The target is Smoothelin-like protein 1 from Thoracicalcarea, and the binder is an antibody Fv made of a VH and a VL chain.

Target sequence: MLFWVQCRLRDYKTIKVENFSTSWADGMAFCALIHHFFPDAFDFNKLDPRNRRYNFDLAFRTADQRAGIFPLLDADDMVSMEKPDWKSVFAYIQSIYAVLK

Starting Fv, each chain numbered sequentially from its first residue: VH: EVQLVESGGGVVQPGRSLRLSCAASGFTFSNYDMHWVRQAPGKGLEWVAVISRSGKYIYYADSVKGRFTISRDNSKSTLYLQMNNLRAEDTAVYYCARSADSKSGGIRAFAWDMDYWGQGTLVTVSS VL: QSVLTQPPSVSAAPGQKVTISCSGSSSNPLILFFSWYQQLPGTAPKLLIYDDSQRPSGIPDRFSGSKSGTSATLGITGLQTGDEADYYCGTLSIRLKGYVFGGGTKLTVL

Structure prediction before any mutation:
Amino acid sequence: MLFWVQCRLRDYKTIKVENFSTSWADGMAFCALIHHFFPDAFDFNKLDPRNRRYNFDLAFRTADQRAGIFPLLDADDMVSMEKPDWKSVFAYIQSIYAVLK
Amino acid sequence: EVQLVESGGGVVQPGRSLRLSCAASGFTFSNYDMHWVRQAPGKGLEWVAVISRSGKYIYYADSVKGRFTISRDNSKSTLYLQMNNLRAEDTAVYYCARSADSKSGGIRAFAWDMDYWGQGTLVTVSS
Amino acid sequence: QSVLTQPPSVSAAPGQKVTISCSGSSSNPLILFFSWYQQLPGTAPKLLIYDDSQRPSGIPDRFSGSKSGTSATLGITGLQTGDEADYYCGTLSIRLKGYVFGGGTKLTVL
């Protein structure tokens, strides 16, 4: 799974995914992964890693609207926690893989 | 001492409506996602609907979509199921169930595991 | 066709071990986390296992769960007459955007 994500994101030079926890904490990796599959959905280069809630909402909403991917993660909960639960992040990425691989 | 008490079940004719309530106590209701699950007499469990702790996310089983509405009032610690256009196939015991995860312990939009269940309320749809 | 397939019944003697299978479709691997529920006769269901293998507080360790691919197994050792119940597996279905239960397995303790 981690290798699959890294392969999908190789053209996203500002994104480094090393785990299923802290690498996803600012929402940019989620945005990059969804943008890889739907490059017309939003302008990735205008995103700010400091706008965590906006980034989570954008990624999760786009995944549901464009691909019917069930929103397993809550943006408000993600921003309230510094270190995301790796099992929950992994489950969400698995669900993206299952639909978009 | 978690308690979930369903009410509002009864005998109704096809095409009629019924509203179920579930009174919650012994926990902080607003921290938990809530489910309705039903069981037809002599049959297995069928998941009906879920509403997230804030009410932000709502999903239904295909068998009830467009006819049933799940809602919650966190100020009253109460879960609701509005059932419209009832059919004979809706005859079941309806359980209220609480999610196993709370907001303080997770980042999931929904918890899938239902750790506390009420005793159920019987809905009978017959002519 | 059910998303989750369980045997209709299993039986074993007191003190023995039993396993109950729960099989998902191999053609649609959108099954993430398995749970198991016990329903004693005339009662509401009770959570036995969550996140594939975790026991809630108060569930004895003679109940165990495991997952392999899209399939899950409930194991019960040291069978007691009080274990006679219906057992359901459950999981999230991403495709159906909802939760699904298996058809249930009736355990008889002989």

Every structure and every binding outcome described here was computed; none was measured.

## Variant 1: VH 57 and 102, VL 94

This variant combined three replacements: VH tyrosine 57 to arginine (CDR-H2), VH serine 102 to arginine (CDR-H3) and VL isoleucine 94 to valine (CDR-L3). It ranked better than the starting design and became the best design so far. VH Tyr57 had rested against target Asp74. Arg57 kept that contact, added a salt bridge to Asp74, and its side chain hydrogen-bonded to the backbone of target Pro71. Arg102 had no lasting target contact, while Val94 kept Ser95 but lost Phe70 and Leu72. The positive charge at 57 probably suited acidic Asp74, though the binder also shifted and the three replacements were not separated.

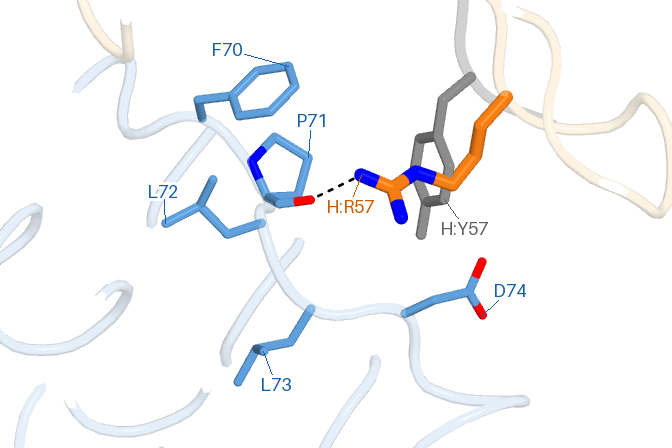
VH tyrosine 57 to arginine, with the old side chain in gray, the new one in orange and target residues Phe70, Pro71, Leu72, Leu73 and Asp74 in blue. Only one of the repeated predictions is pictured each time, with dashes for its possible hydrogen bonds; the text counts only contacts that most of the models share.

## Variant 2: VL 92

Here the only replacement was VL leucine 92 to aspartate, in CDR-L3. Predicted binding was greatly reduced, so the best design so far was kept. Leu92 had lain against target Phe70 and Leu72, two nonpolar side chains. With Asp92 the model gave no reliable placement of the binder, so no new contacts can be described. The likely reason is that a negative charge is a poor match for a nonpolar surface.

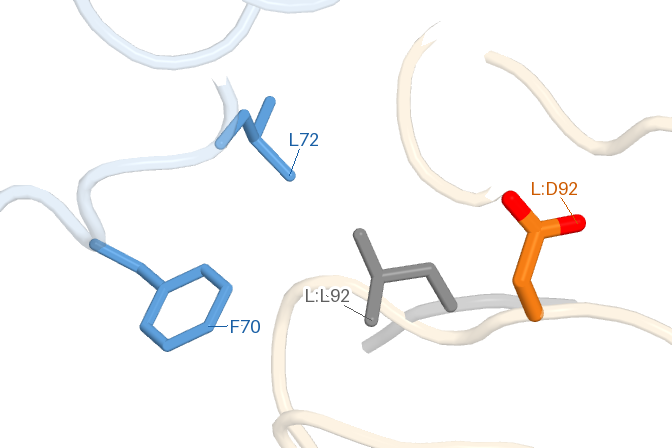
VL leucine 92 to aspartate, with target residues Phe70 and Leu72.

## Variant 3: VH 107 and 109, VL 92

VH isoleucine 107 to valine, VH alanine 109 to isoleucine (both CDR-H3) and VL leucine 92 to tyrosine were tried together. The set was computed to be unfavorable and was not carried forward. Val107 still touched target Met81, as Ile107 had. Ile109 settled on Ser88, where Ala109 had only grazed several residues. Tyr92 kept Phe70 but lost Leu72, and VL Lys97 moved from Phe70 to Gly68. The larger side chain at 109 may have disturbed the fit, but the binder shifted and no single replacement can be blamed.

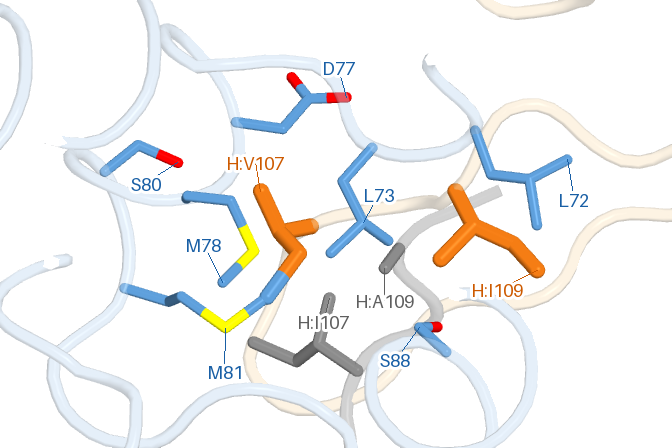
VH isoleucine 107 to valine and alanine 109 to isoleucine, the old binder laid onto the new pose, with target residues including Leu72, Met78, Met81 and Ser88.

## Variant 4: VH 57, 104 and 112

Three VH replacements were made: arginine 57 to lysine, serine 104 to tyrosine and tryptophan 112 to tyrosine, the last two in CDR-H3. The variant ranked far worse, and the best design so far stayed in place. Before the change, Arg57 held Asp74 and the Pro71 backbone, Trp112 lay on Phe70, and Ser104 only brushed Asp85. Afterwards the model offered no trustworthy placement. Lysine keeps the positive charge, so charge alone does not account for the result, and the contacts cannot say which replacement mattered.

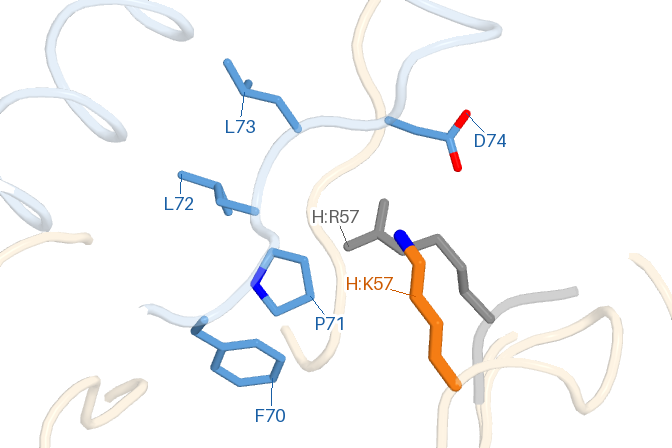
VH arginine 57 to lysine, with target residues Phe70, Pro71, Leu72, Leu73 and Asp74.

## Variant 5: VH 113

A single replacement was made near the end of CDR-H3: VH aspartate 113 to asparagine. It was computed to be favorable and became the best design so far. Neither side chain had a lasting contact with the target. The binder shifted, however: VH Arg53 gained a side-chain hydrogen bond to the backbone of target Asp76, and Arg57 came to rest on Pro71, while VH Lys56 lost a salt bridge with Asp76 and Ile107 left Met81. Removing a negative charge from a binder that faces several target aspartates may have helped at a distance, but the contacts do not establish this.

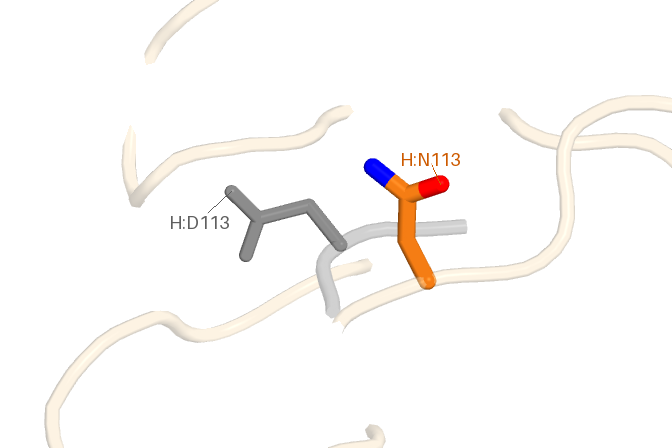
VH aspartate 113 to asparagine, where no target residue is close enough to be drawn.

## Variant 6: VH 108, VL 30 and 94

This variant joined VH arginine 108 to glutamate (CDR-H3), VL leucine 30 to asparagine (CDR-L1) and VL valine 94 to asparagine. Predicted binding was reduced, and the replacements were dropped. Arg108 had rested on target Met81, with its backbone hydrogen-bonded to Ser88; Glu108 merely grazed Leu72. Asn30 gave up Leu30's contact with Ser95. Asn94 stayed on Phe70 and its side chain even gained a hydrogen bond to that residue's backbone. Reversing the charge at 108 beside an acidic target is a plausible cost, but the three changes were not separated.

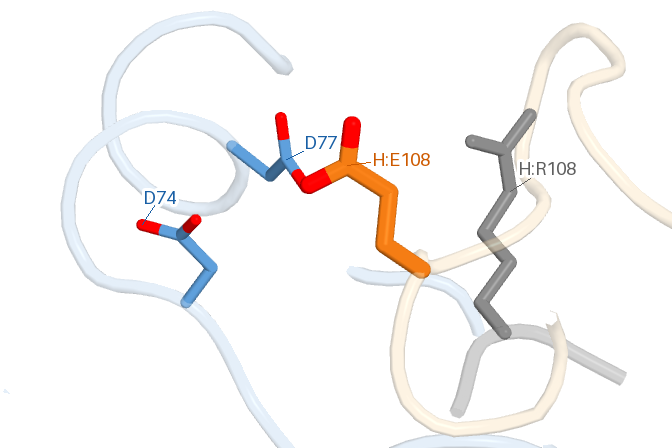
VH arginine 108 to glutamate, the old binder laid onto the new pose, with target residues Asp74 and Asp77.

## Variant 7: VH 32 and 103

VH tyrosine 32 to histidine (CDR-H1) and VH lysine 103 to arginine (CDR-H3) were introduced together. The pair ranked better and was carried forward as the best design so far. Position 32 had no lasting target contact before or after. Lys103 had grazed Ser80; Arg103 lightly touched Asp77, Ser80 and Met81. Elsewhere, Lys56 formed a salt bridge with Asp76 and Arg102 formed one with Asp74, while Arg53 lost its contact with Asp76. These new charge pairs may explain the gain, though how the two replacements brought them about is unclear.

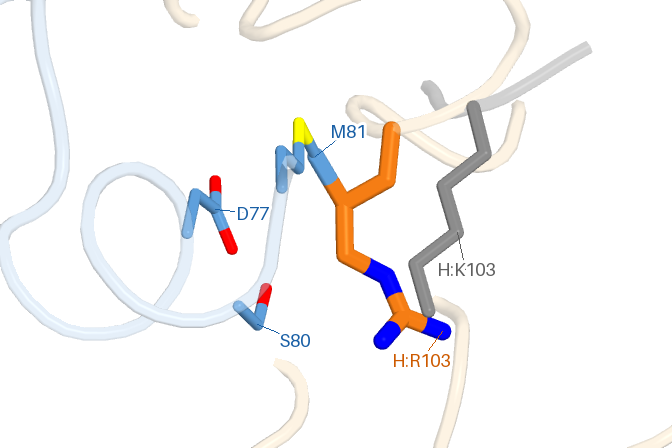
VH lysine 103 to arginine, with target residues Asp77, Ser80 and Met81.

## Variant 8: VH 57 and 107, VL 33

The replacements were VH arginine 57 to glycine, VH isoleucine 107 to leucine and VL phenylalanine 33 to isoleucine (CDR-L1). Together they ranked far worse, and none was kept. Gly57 lost both the hydrogen bond to the Pro71 backbone and the contact with Pro71. Ile107 had touched Asp77, Met78, Met81 and Pro84 and shared a backbone hydrogen bond with Asp85; Leu107 only brushed Asp85 and Ser88. Ile33 lost Phe33's contact with Ala91. Glycine has no side chain with which to replace arginine's contacts, a likely part of the loss, but all three positions weakened at once.

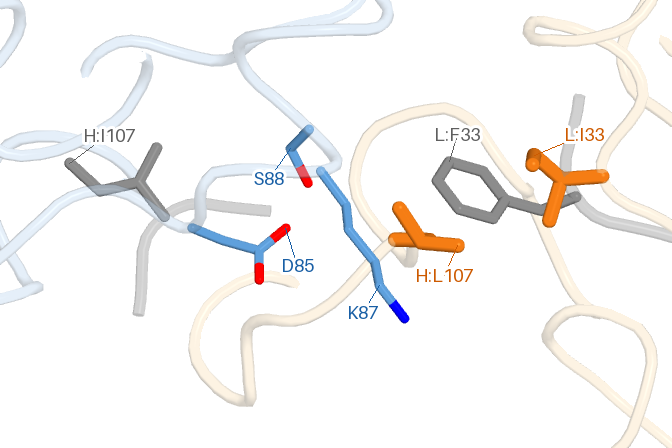
VH isoleucine 107 to leucine and VL phenylalanine 33 to isoleucine, the old binder laid onto the new pose, with target residues Asp85, Lys87 and Ser88.

## Variant 9: VL 30 and 92

Two VL replacements were paired: leucine 30 to isoleucine and leucine 92 to tyrosine. Predicted binding was greatly reduced, leaving the best design so far unchanged. Ile30 moved from Ser95 to Ala98, whereas Tyr92 still lay on Phe70 and Leu72. The losses were mostly elsewhere: the Arg102 salt bridge with Asp74, the backbone hydrogen bond between VH Phe110 and Leu72, and Val94's contact with Phe70. A new salt bridge between VL Asp51 and target Lys87 did not compensate. The contacts at the two replaced positions do not by themselves explain so large a drop.

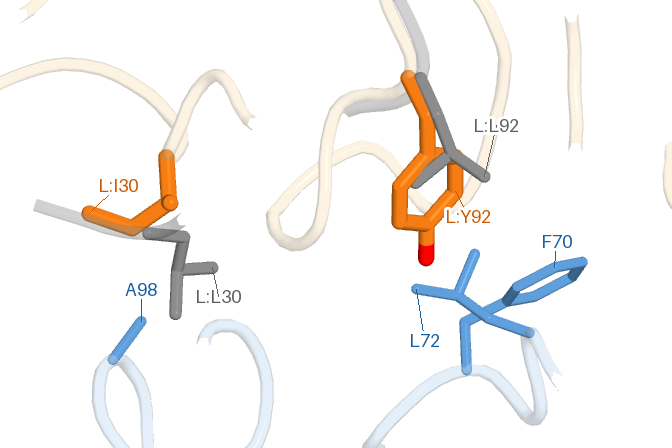
VL leucine 92 to tyrosine and leucine 30 to isoleucine, the old binder laid onto the new pose, with target residues Phe70, Leu72 and Ala98.

## Variant 10: VH 109 and 110

Neighboring CDR-H3 residues were replaced: VH alanine 109 to serine and VH phenylalanine 110 to tyrosine. This was computed to be strongly unfavorable and was rejected. Ala109 had touched Leu72 and Ser88, with a backbone hydrogen bond to Ser88. Phe110 had covered Leu72 and Asp74 and shared a backbone hydrogen bond with Leu72. Both replacements lost all lasting target contact. Each added a polar hydroxyl group, which may have suited the contact with Leu72 poorly, though the two effects cannot be divided.

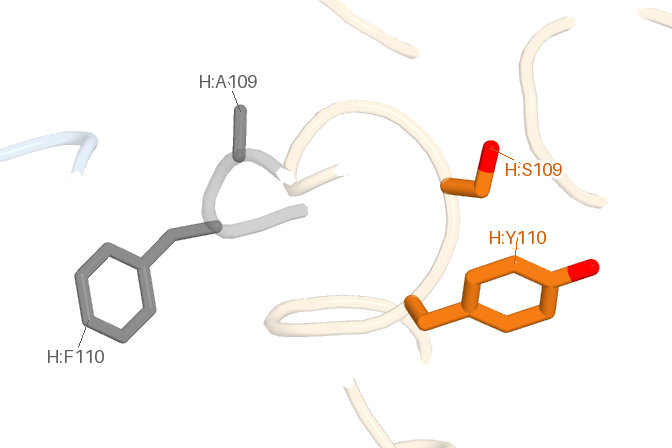
VH phenylalanine 110 to tyrosine and alanine 109 to serine, the old binder laid onto the new pose, with no target residue close enough to be drawn.

## Variant 11: VL 92

VL leucine 92 was replaced alone, this time with isoleucine. The variant ranked worse and was not carried forward. Leu92 had rested firmly on Phe70 and Leu72; Ile92 only skimmed them. The Arg102 salt bridge with Asp74 and the Phe110 backbone hydrogen bond with Leu72 also disappeared. Since both side chains are nonpolar and alike in size, the difference in their branching probably mattered.

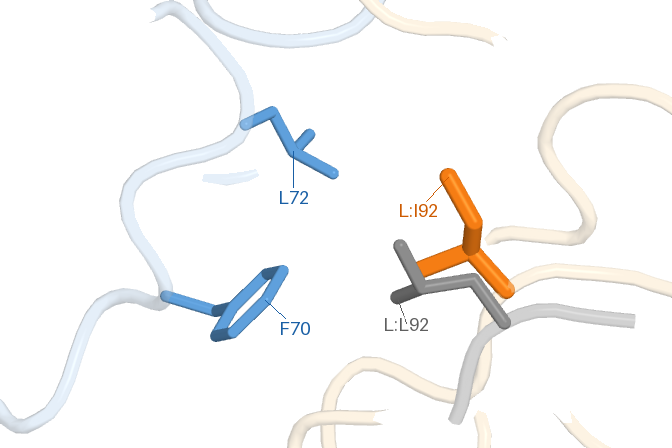
VL leucine 92 to isoleucine, with target residues Phe70 and Leu72.

## Variant 12: VH 57 and 106, VL 94

The set was VH arginine 57 to tyrosine, VH glycine 106 to glutamine (CDR-H3) and VL valine 94 to phenylalanine. It ranked far worse, so the best design so far remained. Tyr57 stayed against Pro71 but lost Arg57's hydrogen bond to the Pro71 backbone. Gln106 only brushed Asp85, much as Gly106 had. Phe94 actually touched more of the target, reaching Phe70, Leu72 and Ser95. Loss of the positive charge at 57 may have contributed, but the larger residues at 106 and 94 arrived with it.

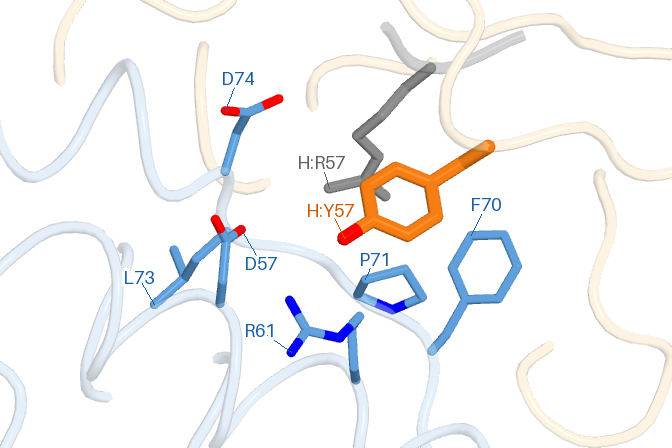
VH arginine 57 to tyrosine, with target residues including Asp57, Arg61, Phe70, Pro71 and Asp74.

## Variant 13: VH 102, 110 and 112

Three CDR-H3 replacements were combined: VH arginine 102 to tyrosine, phenylalanine 110 to leucine and tryptophan 112 to tyrosine. Predicted binding was reduced, and the set was abandoned. Arg102 had formed salt bridges with Asp74 and Asp77; Tyr102 barely met Ser80. Leu110 kept the backbone hydrogen bond with Leu72 but lost side-chain contact with Leu72 and Asp74. Tyr112 lost even Trp112's slight touch on Phe70. An uncharged residue at 102 cannot form those salt bridges, a likely but not isolated cause.

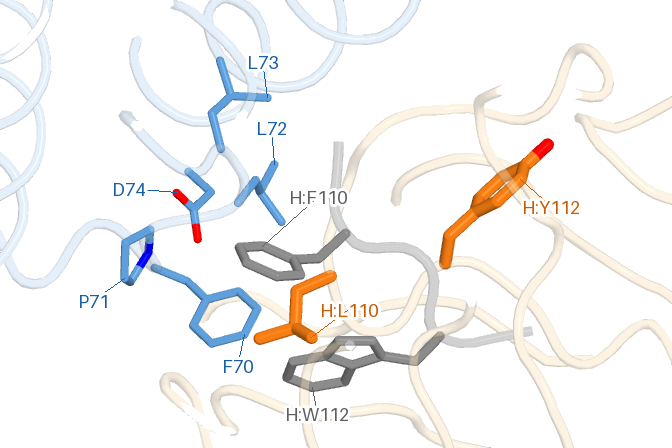
VH phenylalanine 110 to leucine and tryptophan 112 to tyrosine, with target residues Phe70, Pro71, Leu72, Leu73 and Asp74.

## Variant 14: VH 102

VH arginine 102 to tyrosine was then tested by itself. It ranked worse, and arginine was retained. Tyr102 had no lasting target contact, so the salt bridges with Asp74 and Asp77 were gone. On the VL side, Val94 gained Ser95 while Leu30 lost it. With one replacement only, the reduction can be assigned to position 102, most likely through the missing positive charge.

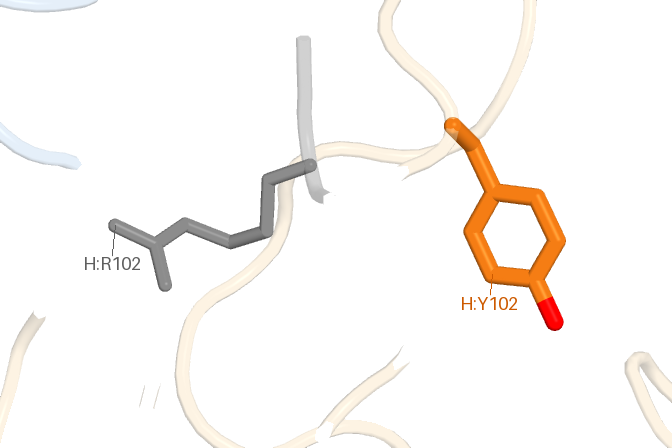
VH arginine 102 to tyrosine, the old binder laid onto the new pose, with no target residue close enough to be drawn.

## Variant 15: VH 107, VL 54 and 98

This variant brought together VH isoleucine 107 to threonine, VL glutamine 54 to glutamate (CDR-L2) and VL glycine 98 to arginine (CDR-L3). Predicted binding was improved, and all three were carried into the best design so far. Thr107 kept Asp77, Met78 and the backbone hydrogen bond with Asp85, but lost Met81 and Pro84. Glu54 just reached target Lys87, an opposite charge, and Arg98 had no lasting contact. The contacts do not clearly explain the gain or show which replacement supplied it.

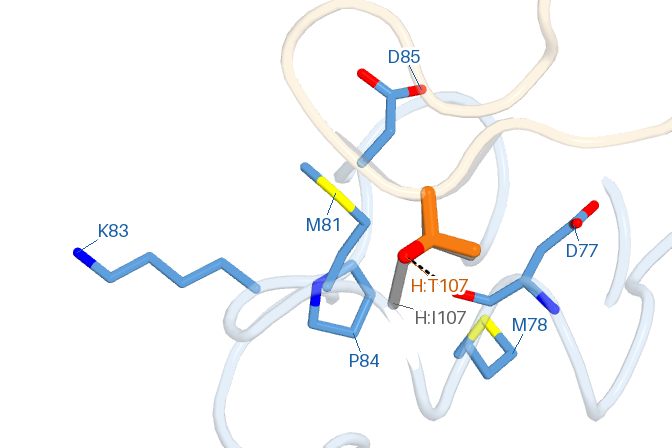
VH isoleucine 107 to threonine, with target residues Asp77, Met78, Met81, Lys83, Pro84 and Asp85.

## Variant 16: VH 53, 59 and 110

VH arginine 53 to serine, tyrosine 59 to arginine (both CDR-H2) and phenylalanine 110 to histidine were made together. The result was computed to be strongly unfavorable, and the replacements were discarded. Ser53 lost Arg53's salt bridge with Asp77. Arg59 stayed on Phe70 and gained a salt bridge with Asp64. His110 only grazed Leu72, and its backbone hydrogen bond there was lost. Giving up the charge at 53 and the nonpolar ring at 110 probably outweighed the gain at 59, though the binder also shifted.

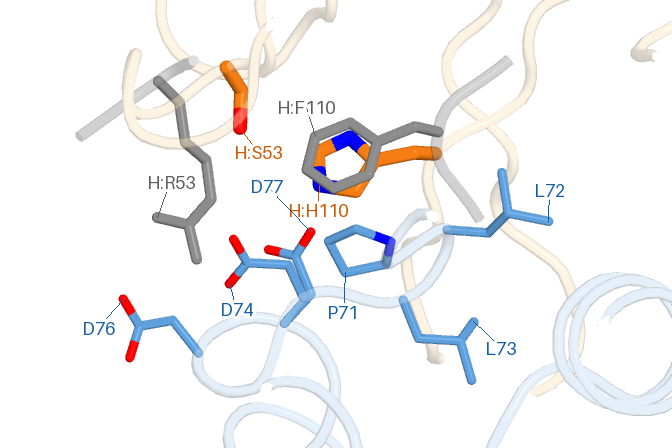
VH phenylalanine 110 to histidine and arginine 53 to serine, with target residues Pro71, Leu72, Leu73, Asp74, Asp76 and Asp77.

## Variant 17: VH 108

VH arginine 108 to threonine was a lone replacement. The variant ranked worse, and arginine stayed. Arg108 had lain against Asp85; Thr108 turned to Met81 and gained a backbone hydrogen bond to Ser88. Even so, the Arg102 salt bridge with Asp74 was lost, as were Ala109's contact with Ser88 and Phe110's with Leu72. Losing a positive charge near Asp85 is a reasonable explanation.

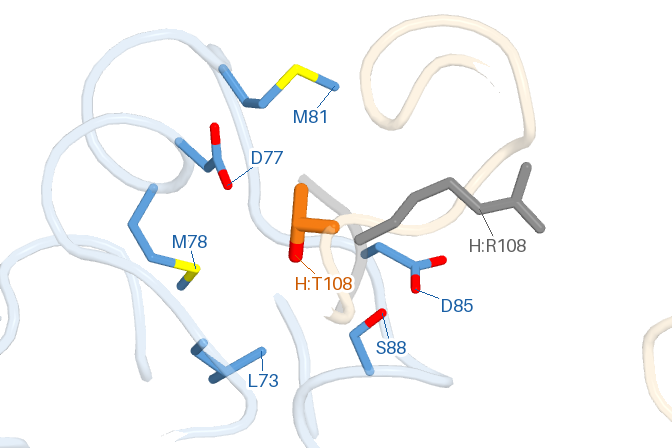
VH arginine 108 to threonine, with target residues Leu73, Asp77, Met78, Met81, Asp85 and Ser88.

## Variant 18: VH 53 and 107

The replacements were VH arginine 53 to serine and VH threonine 107 to lysine. Predicted binding was greatly reduced, and neither was kept. Ser53 again lacked the salt bridge with Asp77. Lys107 lost Asp77, Met78 and the backbone hydrogen bond with Asp85, and contacts by Arg102, Ala109 and Phe110 also fell away. Lysine's longer, charged side chain may not have fitted where threonine did, but the change at 53 was made at the same time.

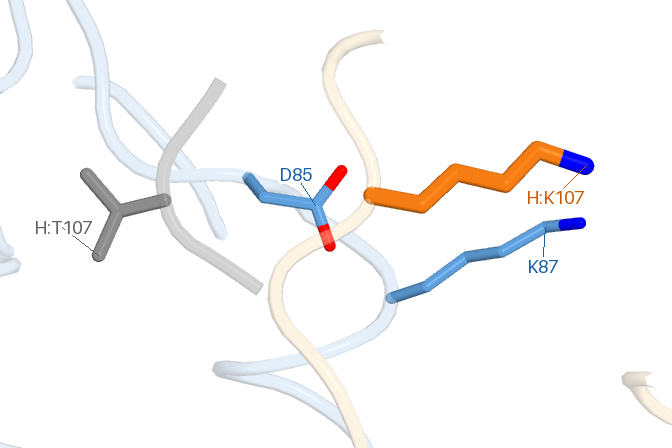
VH threonine 107 to lysine, the old binder laid onto the new pose, with target residues Asp85 and Lys87.

## The best design overall

The best design overall was the one reached at Variant 15. It ranked far better than the starting Fv, and its interface was predicted with confidence. It carried VH His32, Arg57, Arg102, Arg103, Thr107 and Asn113, and VL Glu54, Val94 and Arg98.

Best design: VH: EVQLVESGGGVVQPGRSLRLSCAASGFTFSNHDMHWVRQAPGKGLEWVAVISRSGKRIYYADSVKGRFTISRDNSKSTLYLQMNNLRAEDTAVYYCARSADRRSGGTRAFAWNMDYWGQGTLVTVSS VL: QSVLTQPPSVSAAPGQKVTISCSGSSSNPLILFFSWYQQLPGTAPKLLIYDDSERPSGIPDRFSGSKSGTSATLGITGLQTGDEADYYCGTLSVRLKRYVFGGGTKLTVL

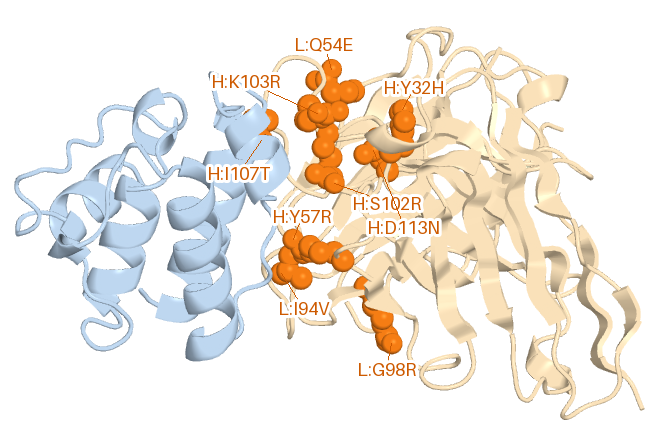
The whole final complex, with the target in pale blue, the binder in pale orange and the side chains that differ from the start as orange spheres.

## What this target wants from a binder

The predictions favored positive VH side chains facing the target's acidic stretch, Asp74, Asp76, Asp77 and Asp85. Arginine at 102 and 108 had the clearest support, since each was replaced alone and binding was predicted to fall. Arginine at 57 outranked tyrosine, lysine and glycine, but always in combinations. Arg53 was likewise lost only alongside other changes, and Lys56, which paired with Asp76, was never replaced.

Beside the acidic stretch, Phe70 and Leu72 called for nonpolar contact. VL Leu92 was the best-tested position: aspartate and isoleucine each failed to match it alone, and tyrosine did no better in combinations. VH Phe110 and Trp112 and VL Leu30 and Phe33 also looked worth keeping, with less certainty. VL Val94 was acceptable, while asparagine and phenylalanine there appeared only in lower-ranked sets. At VH 109, small alanine was favored over isoleucine or serine, again without isolation. Threonine at 107 came with an improvement, whereas valine, leucine and lysine did not.

The predictions therefore advise against negative charge at VL 92 and, more tentatively, at VH 108, and against removing the VH arginines. They also warn against judging by local contacts alone: asparagine at VH 113 ranked better without touching the target, while some replacements that gained contacts ranked worse.